The target is the lichenan-specific phosphotransferase enzyme IIB component from Bacillota.

Target sequence: MIKIMLACSAGMSTSLLVTKMQEAAKEKGVECEIWAISEVNLQSEIEKCDVLLLGPQVRYILSKAKDLAAPHGIPVEVINMMDYGRCNGKAVLERALELKK

Starting nanobody, numbered sequentially along the chain: QVQLVEYGGGSVQAGGYLRLSCVASGSSFIFFFMGWYRQAPGKERELVASILTDGDSDYADSVKGRFTISRDNAKNTVYLQMNSLKPEDTAVYYCAAIADSDPEYRYWGQGTQVTVSS

Modelled complex:
Amino acid sequence: MIKIMLACSAGMSTSLLVTKMQEAAKEKGVECEIWAISEVNLQSEIEKCDVLLLGPQVRYILSKAKDLAAPHGIPVEVINMMDYGRCNGKAVLERALELKK
Amino acid sequence: QVQLVEYGGGSVQAGGYLRLSCVASGSSFIFFFMGWYRQAPGKERELVASILTDGDSDYADSVKGRFTISRDNAKNTVYLQMNSLKPEDTAVYYCAAIADSDPEYRYWGQGTQVTVSS
Repeated sequence: MIKIMLACSAGMSTSLLVTKMQEAAKEKGVECEIWAISEVNLQSEIEKCDVLLLGPQVRYILSKAKDLAAPHGIPVEVINMMDYGRCNGKAVLERALELKK
Repeated sequence: QVQLVEYGGGSVQAGGYLRLSCVASGSSFIFFFMGWYRQAPGKERELVASILTDGDSDYADSVKGRFTISRDNAKNTVYLQMNSLKPEDTAVYYCAAIADSDPEYRYWGQGTQVTVSS
């Protein structure tokens, strides 16, 4: 089971992008746990994931997020803005799986 | 109540240019993402250009090098400069925006027609 965490600027309990990623994981037959958090909780939540994706709205924290993730070997990347705008859950999921291998 | 209104559509000959604008009103919040989408008859709506608050932008391959997106944050306005227009660019162009306070909701304009004749 691969644990994929998304961080954004607002507290989100649901996200269309997360939902689309979950649908893509089901279609691919890949066992994933996918959720989103507010970036203010990043330090307390970082150890819970295997891959961290940053929403475009919080791209300015990329350096800090990488510093927090490094001791745990967690890859960090900003979600591609065209994939974000398309709400392309498949592309975002595939990139996250690529980062983890 | 947020409204997005597109301006600048019209008809031009192939090789011509148009400049679209989209004005957001009725809101005091900043849109971290603004974009231009288009929908040709019988096709799905596609994102052609996007821009973030800081001016960072990206494009669909089909328009890269010909279209330029820009924004004026003080006026909540996004622009699309369309150069070297082709008949394949004929579509209804829609402005869209996503607010930082509600990133799950996408605001849409009513659309403006762009027609490029050969």

Every structure and outcome here is a model's prediction, with no laboratory measurement behind it.

## Step 1: Ser50→Arg and Asp56→Glu

In the nanobody's CDR2 loop, Ser50 rested against the target's Met81, while Asp56 touched Met81 and formed a salt bridge with the target's Arg59. With both edited, computed binding went down sharply. The model could not place the variant reliably. A bulky, charged arginine may fit poorly beside methionine, but the effects of the two edits could not be separated.

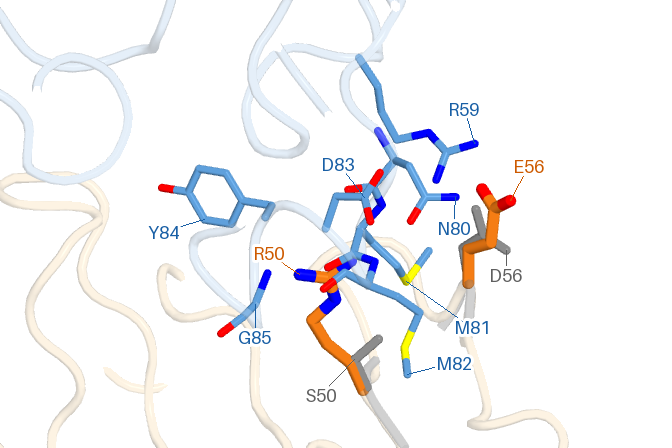
Ser50→Arg and Asp56→Glu overlaid on the earlier pose near Arg59 and Met81, with old side chains gray, new ones orange and target residues blue. Each close-up shows one of several predicted models, with close polar atoms joined by dashes; the text goes by what most predictions agree on, which may be fewer bonds.

## Step 2: Asp58→Tyr

Asp58, also in CDR2, lay against the target's Met81 and Met82. The calculation strongly disfavored tyrosine here. No dependable pose emerged, suggesting that the ring was too large for the site, even though aromatics often pair well with methionine.

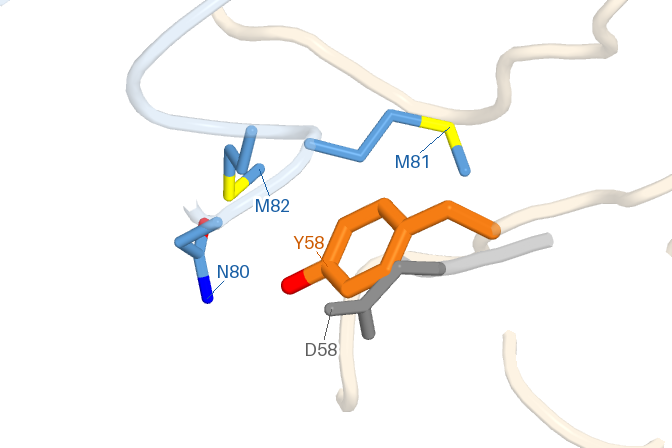
Asp58→Tyr beside the target's Asn80, Met81 and Met82.

## Step 3: Phe32→Ile

The ring of Phe32 in CDR1 contacted the target's Gln57 and Tyr84. Isoleucine made the nanobody far less likely to bind, by the model. Its placement became uncertain, perhaps because a branched side chain, though still hydrophobic, could not replace a flat aromatic face.

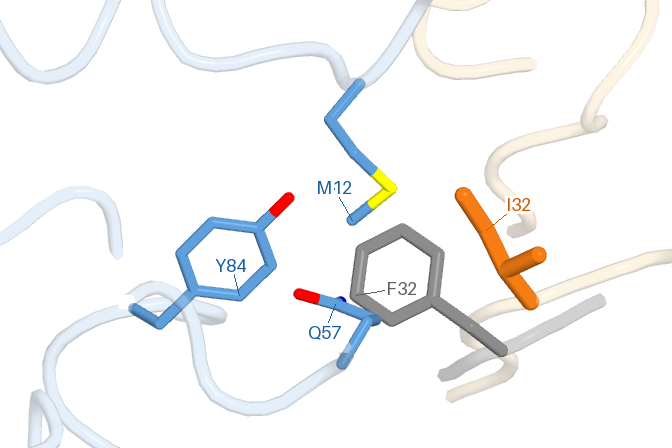
Phe32→Ile near the target's Met12, Gln57 and Tyr84.

## Step 4: Ser50→Ala and Ile98→Met

This step paired an edit at Ser50, against the target's Met81, with one at CDR3's Ile98, against the target's Tyr84. Predicted affinity was higher, and the variant replaced the starting design as the incumbent, the best so far.

Both new residues kept the same partners. Alanine sheds a hydroxyl beside a nonpolar side chain, and flexible methionine may settle better against a tyrosine ring. Either or both could have helped.

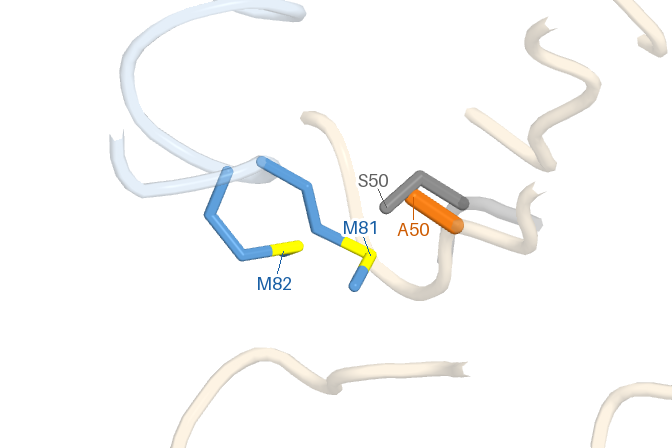
Ser50→Ala beside the target's Met81 and Met82.

## Step 5: Phe29→Leu

Phe29 in CDR1 had no consistent contact with the target. With leucine there, computed binding went down. Leu29 made no lasting contact either, but the nanobody's Phe32 lost Gln57 and Tyr84, and its Met98 lost Tyr84, while Phe33 picked up Met81. Phe29 may support the loop shape that positions its neighbors.

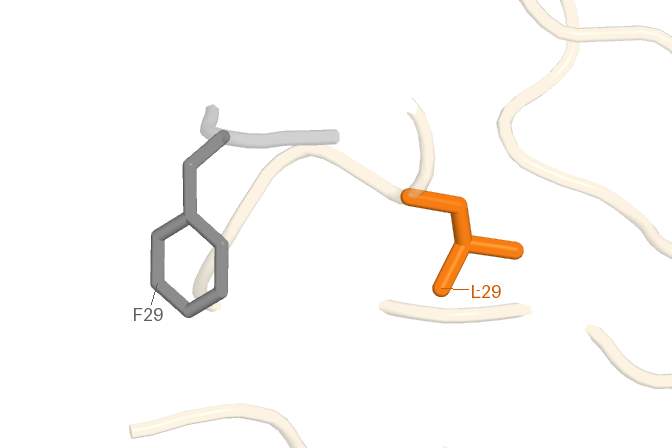
Phe29→Leu, with the old binder overlaid on the new pose and no target residue close enough to draw.

## Step 6: Asp54→Asn

In the incumbent, Asp54 of CDR2 formed a salt bridge with the target's Arg59. Swapping in neutral asparagine left predicted affinity about the same, so the incumbent stayed. Asn54 only grazed Arg59, and the nanobody's Asp56 left Met81. New CDR3 contacts, Pro103 with the target's Ala10 and Arg106 with the Tyr84 backbone, may have compensated.

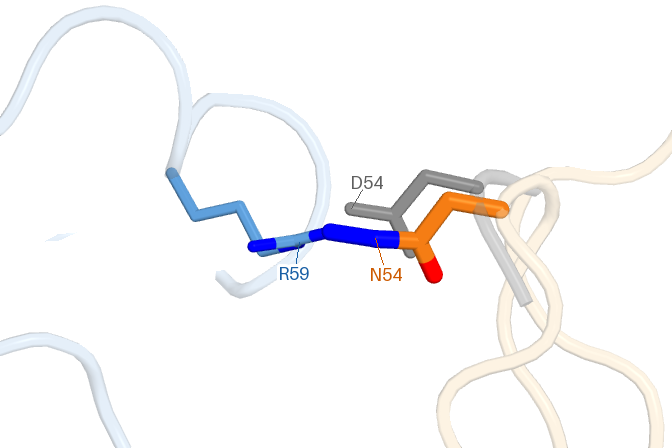
Asp54→Asn beside the target's Arg59.

## Step 7: Asp100→Glu

Asp100 in CDR3 hydrogen-bonded to the target's Ser9. The calculation neither favored nor disfavored the longer glutamate, and the edit was not kept. Glu100 merely brushed Ser9 and Gln57, while the nanobody's Glu104 gained a hydrogen bond to the target's Leu16 backbone. The aspartate's bond appeared to be dispensable.

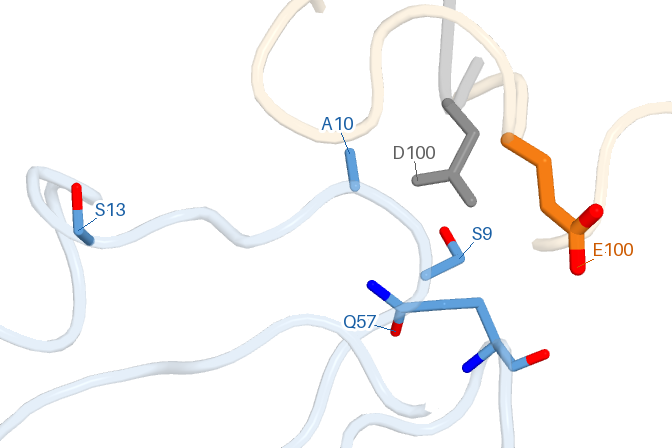
Asp100→Glu near the target's Ser9, Ala10, Ser13 and Gln57.

## Step 8: Leu52→His

Leu52 in CDR2 sat against the target's Pro56 and Met81. Histidine was about as likely to bind, by the model, and the incumbent stood.

His52 traded nonpolar contact for a hydrogen bond to the Pro56 backbone. In CDR1, Phe32 lost Gln57 and Tyr84, while Phe33 left Gly85 for Pro56, Met81 and Tyr84. These gains and losses may have canceled out.

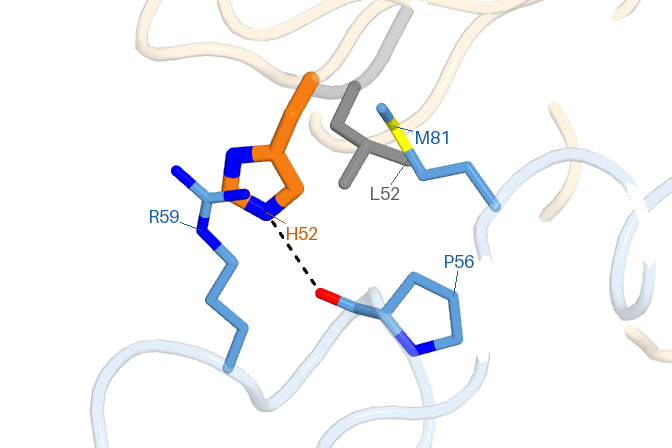
Leu52→His among the target's Pro56, Arg59 and Met81.

## Step 9: Leu52→Phe

The same leucine, against the target's Pro56 and Met81, next became phenylalanine. Predicted affinity was lower. Phe52 retained both partners and also reached Arg59, so the contacts did not explain the decline. Its ring, larger than histidine's, may have fitted awkwardly.

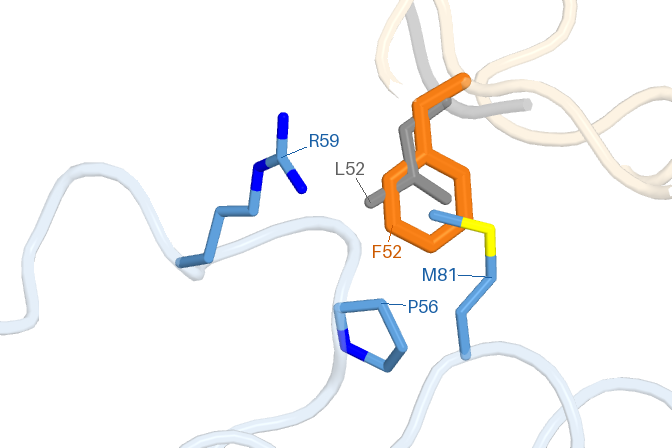
Leu52→Phe among the target's Pro56, Arg59 and Met81.

## Step 10: Phe33→Gln

Phe33 in CDR1 covered the target's Gly85, where the absence of a side chain lets a ring approach the backbone. Glutamine was disfavored by the calculation. It hydrogen-bonded to the Met81 backbone, but the pose shifted and the nanobody's Phe32 lost Gln57 and Tyr84. The new bond apparently could not replace the ring's broad surface.

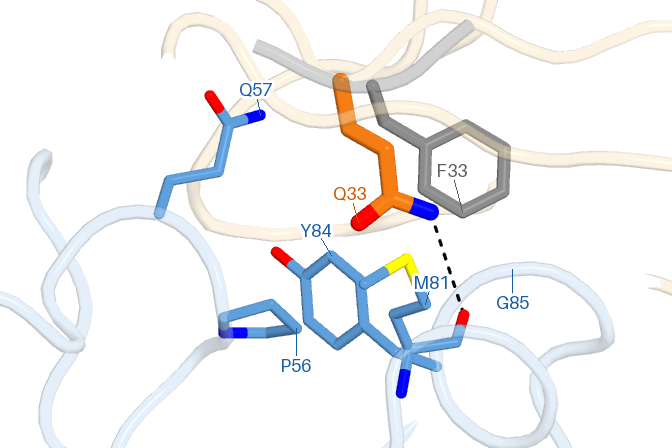
Phe33→Gln near the target's Gln57, Met81, Tyr84 and Gly85.

## Step 11: Asp58→Lys

This edit reversed the charge of the nanobody's Asp58, next to the target's Met81 and Met82. Computed binding went down steeply. As with tyrosine, the model found no convincing placement. Both replacements were larger and neither was acidic, so size, charge or both may have mattered.

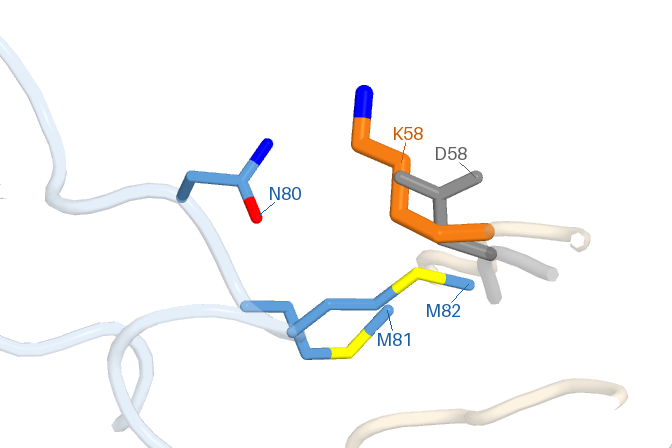
Asp58→Lys beside the target's Asn80, Met81 and Met82.

## Step 12: Ser57→Trp

Ser57 in CDR2 had only a glancing contact with the target's Met81. Tryptophan left computed binding essentially unchanged and was not carried forward. Its contact with Met81 was just as faint, so this side chain probably pointed away from the interface.

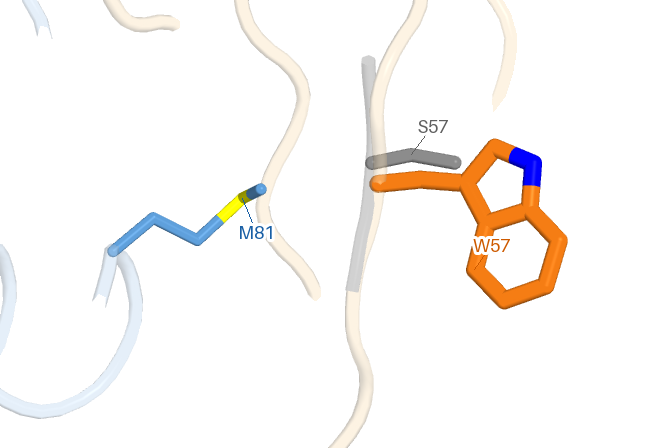
Ser57→Trp near the target's Met81.

## Step 13: Thr53→Asp

Thr53 in CDR2 made no regular contact with the target. With aspartate, the nanobody was more likely to bind, by the model, and became the new incumbent.

Asp53 formed a salt bridge with the target's Arg59, while Asp56 lost its own. The nanobody's Phe32 also reached Pro56, and Glu104 hydrogen-bonded to the Leu16 backbone. Position 53 may present a negative charge to Arg59 at a better angle.

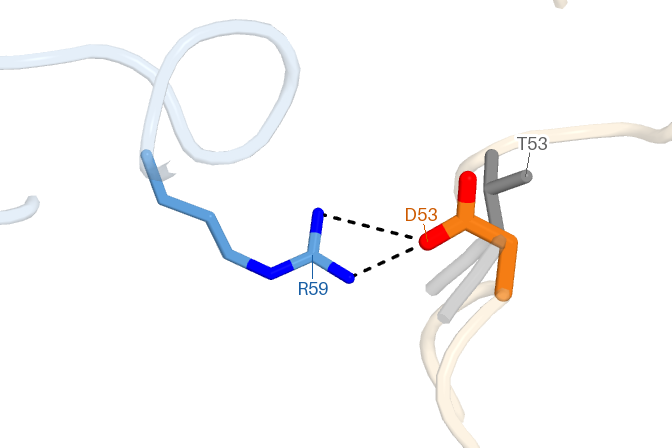
Thr53→Asp beside the target's Arg59.

## Step 14: Phe33→Glu

Phe33, still lying over the target's Gly85, was exchanged for glutamate. Predicted affinity was much lower. Glu33 only skimmed Met81, Tyr84 and Gly85, and the nanobody's Phe32 lost Tyr84. Like glutamine, it removed the ring, and it probably paid a further price for placing a charge against a largely nonpolar patch.

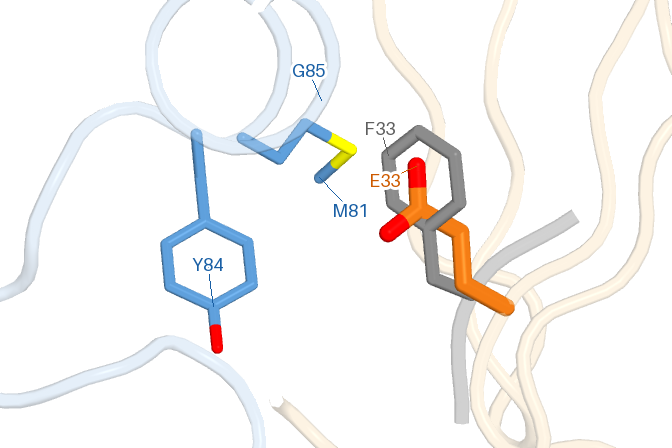
Phe33→Glu near the target's Met81, Tyr84 and Gly85.

## Step 15: Asp100→Thr

The nanobody's Asp100 now hydrogen-bonded to the target's Ser9 through both backbone and side chain. Threonine was favored by the calculation and joined the incumbent. Only the backbone bond remained, so the contacts alone did not explain the gain. Since glutamate had made no difference, shedding the charge may have helped, as a neutral group is easier to strip of water.

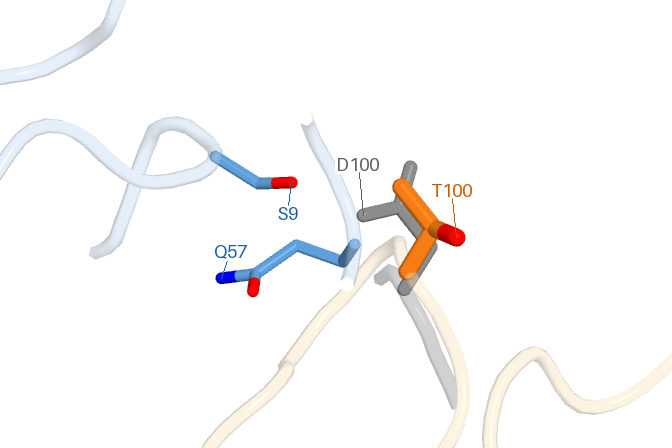
Asp100→Thr near the target's Ser9 and Gln57.

## Step 16: Phe33→Trp

Here the nanobody's Phe33, over the target's Gly85, became tryptophan. Computed binding held about level, leaving the incumbent in place. Trp33 kept Gly85 and hydrogen-bonded to the Met81 backbone, while the nanobody's Asp58 gained a hydrogen bond to Asn80. Alongside glutamine and glutamate, this suggested that an aromatic face mattered more here than added hydrogen bonds.

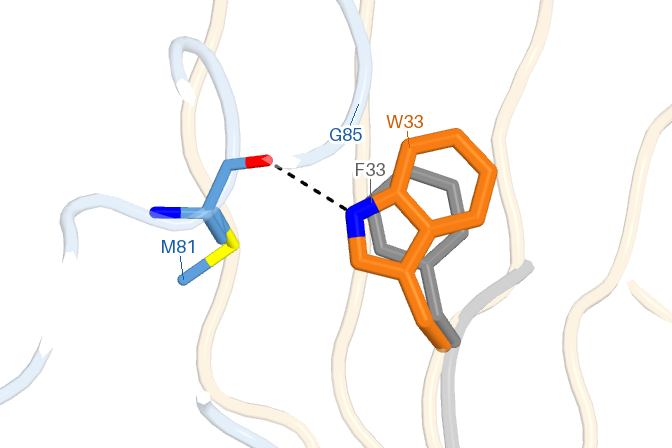
Phe33→Trp beside the target's Met81 and Gly85.

## Step 17: Leu52→Lys and Asp53→Tyr

In CDR2, Leu52 now touched the target's Pro56, Arg59 and Met81, and Asp53 held its salt bridge to Arg59. Editing both made the nanobody far less likely to bind, by the model. No trustworthy pose remained. Adding a positive charge near Arg59 while removing a negative one could explain this, though neither edit was tried alone.

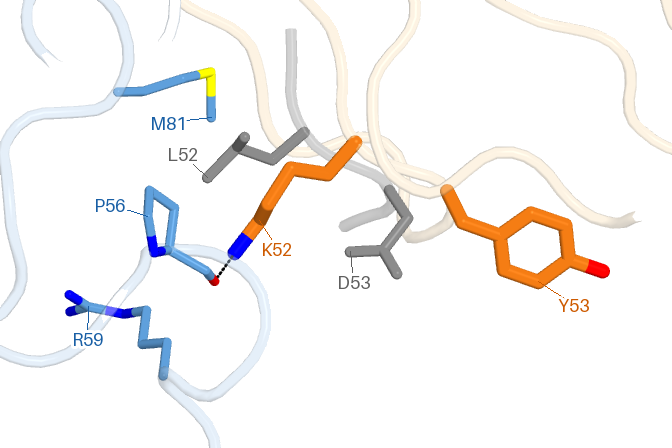
Leu52→Lys and Asp53→Tyr near the target's Pro56, Arg59 and Met81.

## Step 18: Phe32→Asn and Arg106→Met

Phe32 lay against the target's Pro56, Gln57 and Tyr84, while CDR3's Arg106 hydrogen-bonded to the backbone of Tyr84 and Gly85. The calculation heavily disfavored this pair of edits.

Asn32 kept only Gln57, and Met106 scarcely reached Gly85. The nanobody's Asp56 took over the Arg59 salt bridge from Asp53, Thr100 lost its bond to Ser9, and Pro103 moved from Gln57 to Met12. Losing the ring probably hurt, as it seemed to with isoleucine, but the arginine's share remained unknown.

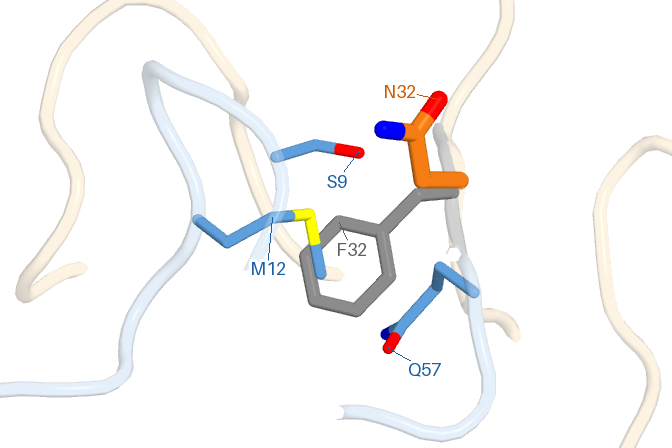
Phe32→Asn near the target's Ser9, Met12 and Gln57, with the old binder overlaid on the new pose.

## The final design

The best design came from step 15 and carried Ser50→Ala, Thr53→Asp, Ile98→Met and Asp100→Thr. Its predicted affinity was far higher than the starting nanobody's, and its interface was modelled with confidence.

Final sequence: QVQLVEYGGGSVQAGGYLRLSCVASGSSFIFFFMGWYRQAPGKERELVAAILDDGDSDYADSVKGRFTISRDNAKNTVYLQMNSLKPEDTAVYYCAAMATSDPEYRYWGQGTQVTVSS

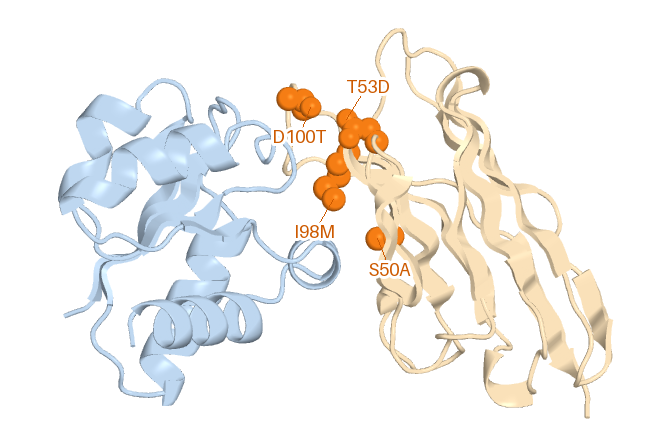
The final complex, with the target pale blue, the binder pale orange and side chains that differ from the start as orange spheres.

## What this target wants

The predictions favored aromatic rings in CDR1: Phe32 against the target's Pro56, Gln57 and Tyr84, and phenylalanine or tryptophan at 33 over Gly85. Near the target's Met81 and Met82, they favored modest side chains, with Ala50, Leu52 and Asp58, while Met98 met Tyr84. Ala50 and Met98 were only tested together.

The target's Arg59 was best served by acidic partners, with Asp53 helpful and Asp54 replaceable. Near its Ser9, neutral Thr100 and a backbone hydrogen bond sufficed. The nanobody's Tyr37 and Arg106 hydrogen-bonded to the backbone around Gly85, Leu47 lay against Met82, Gly85 and Arg86, and Glu104 reached Ser15 and Leu16, though none was edited alone.

The calculations argued against removing the rings at nanobody positions 29, 32 or 33, or placing phenylalanine at 52 or tyrosine or lysine at 58. Arginine at 50 and lysine at 52 were also suspect, although each appeared only alongside another edit.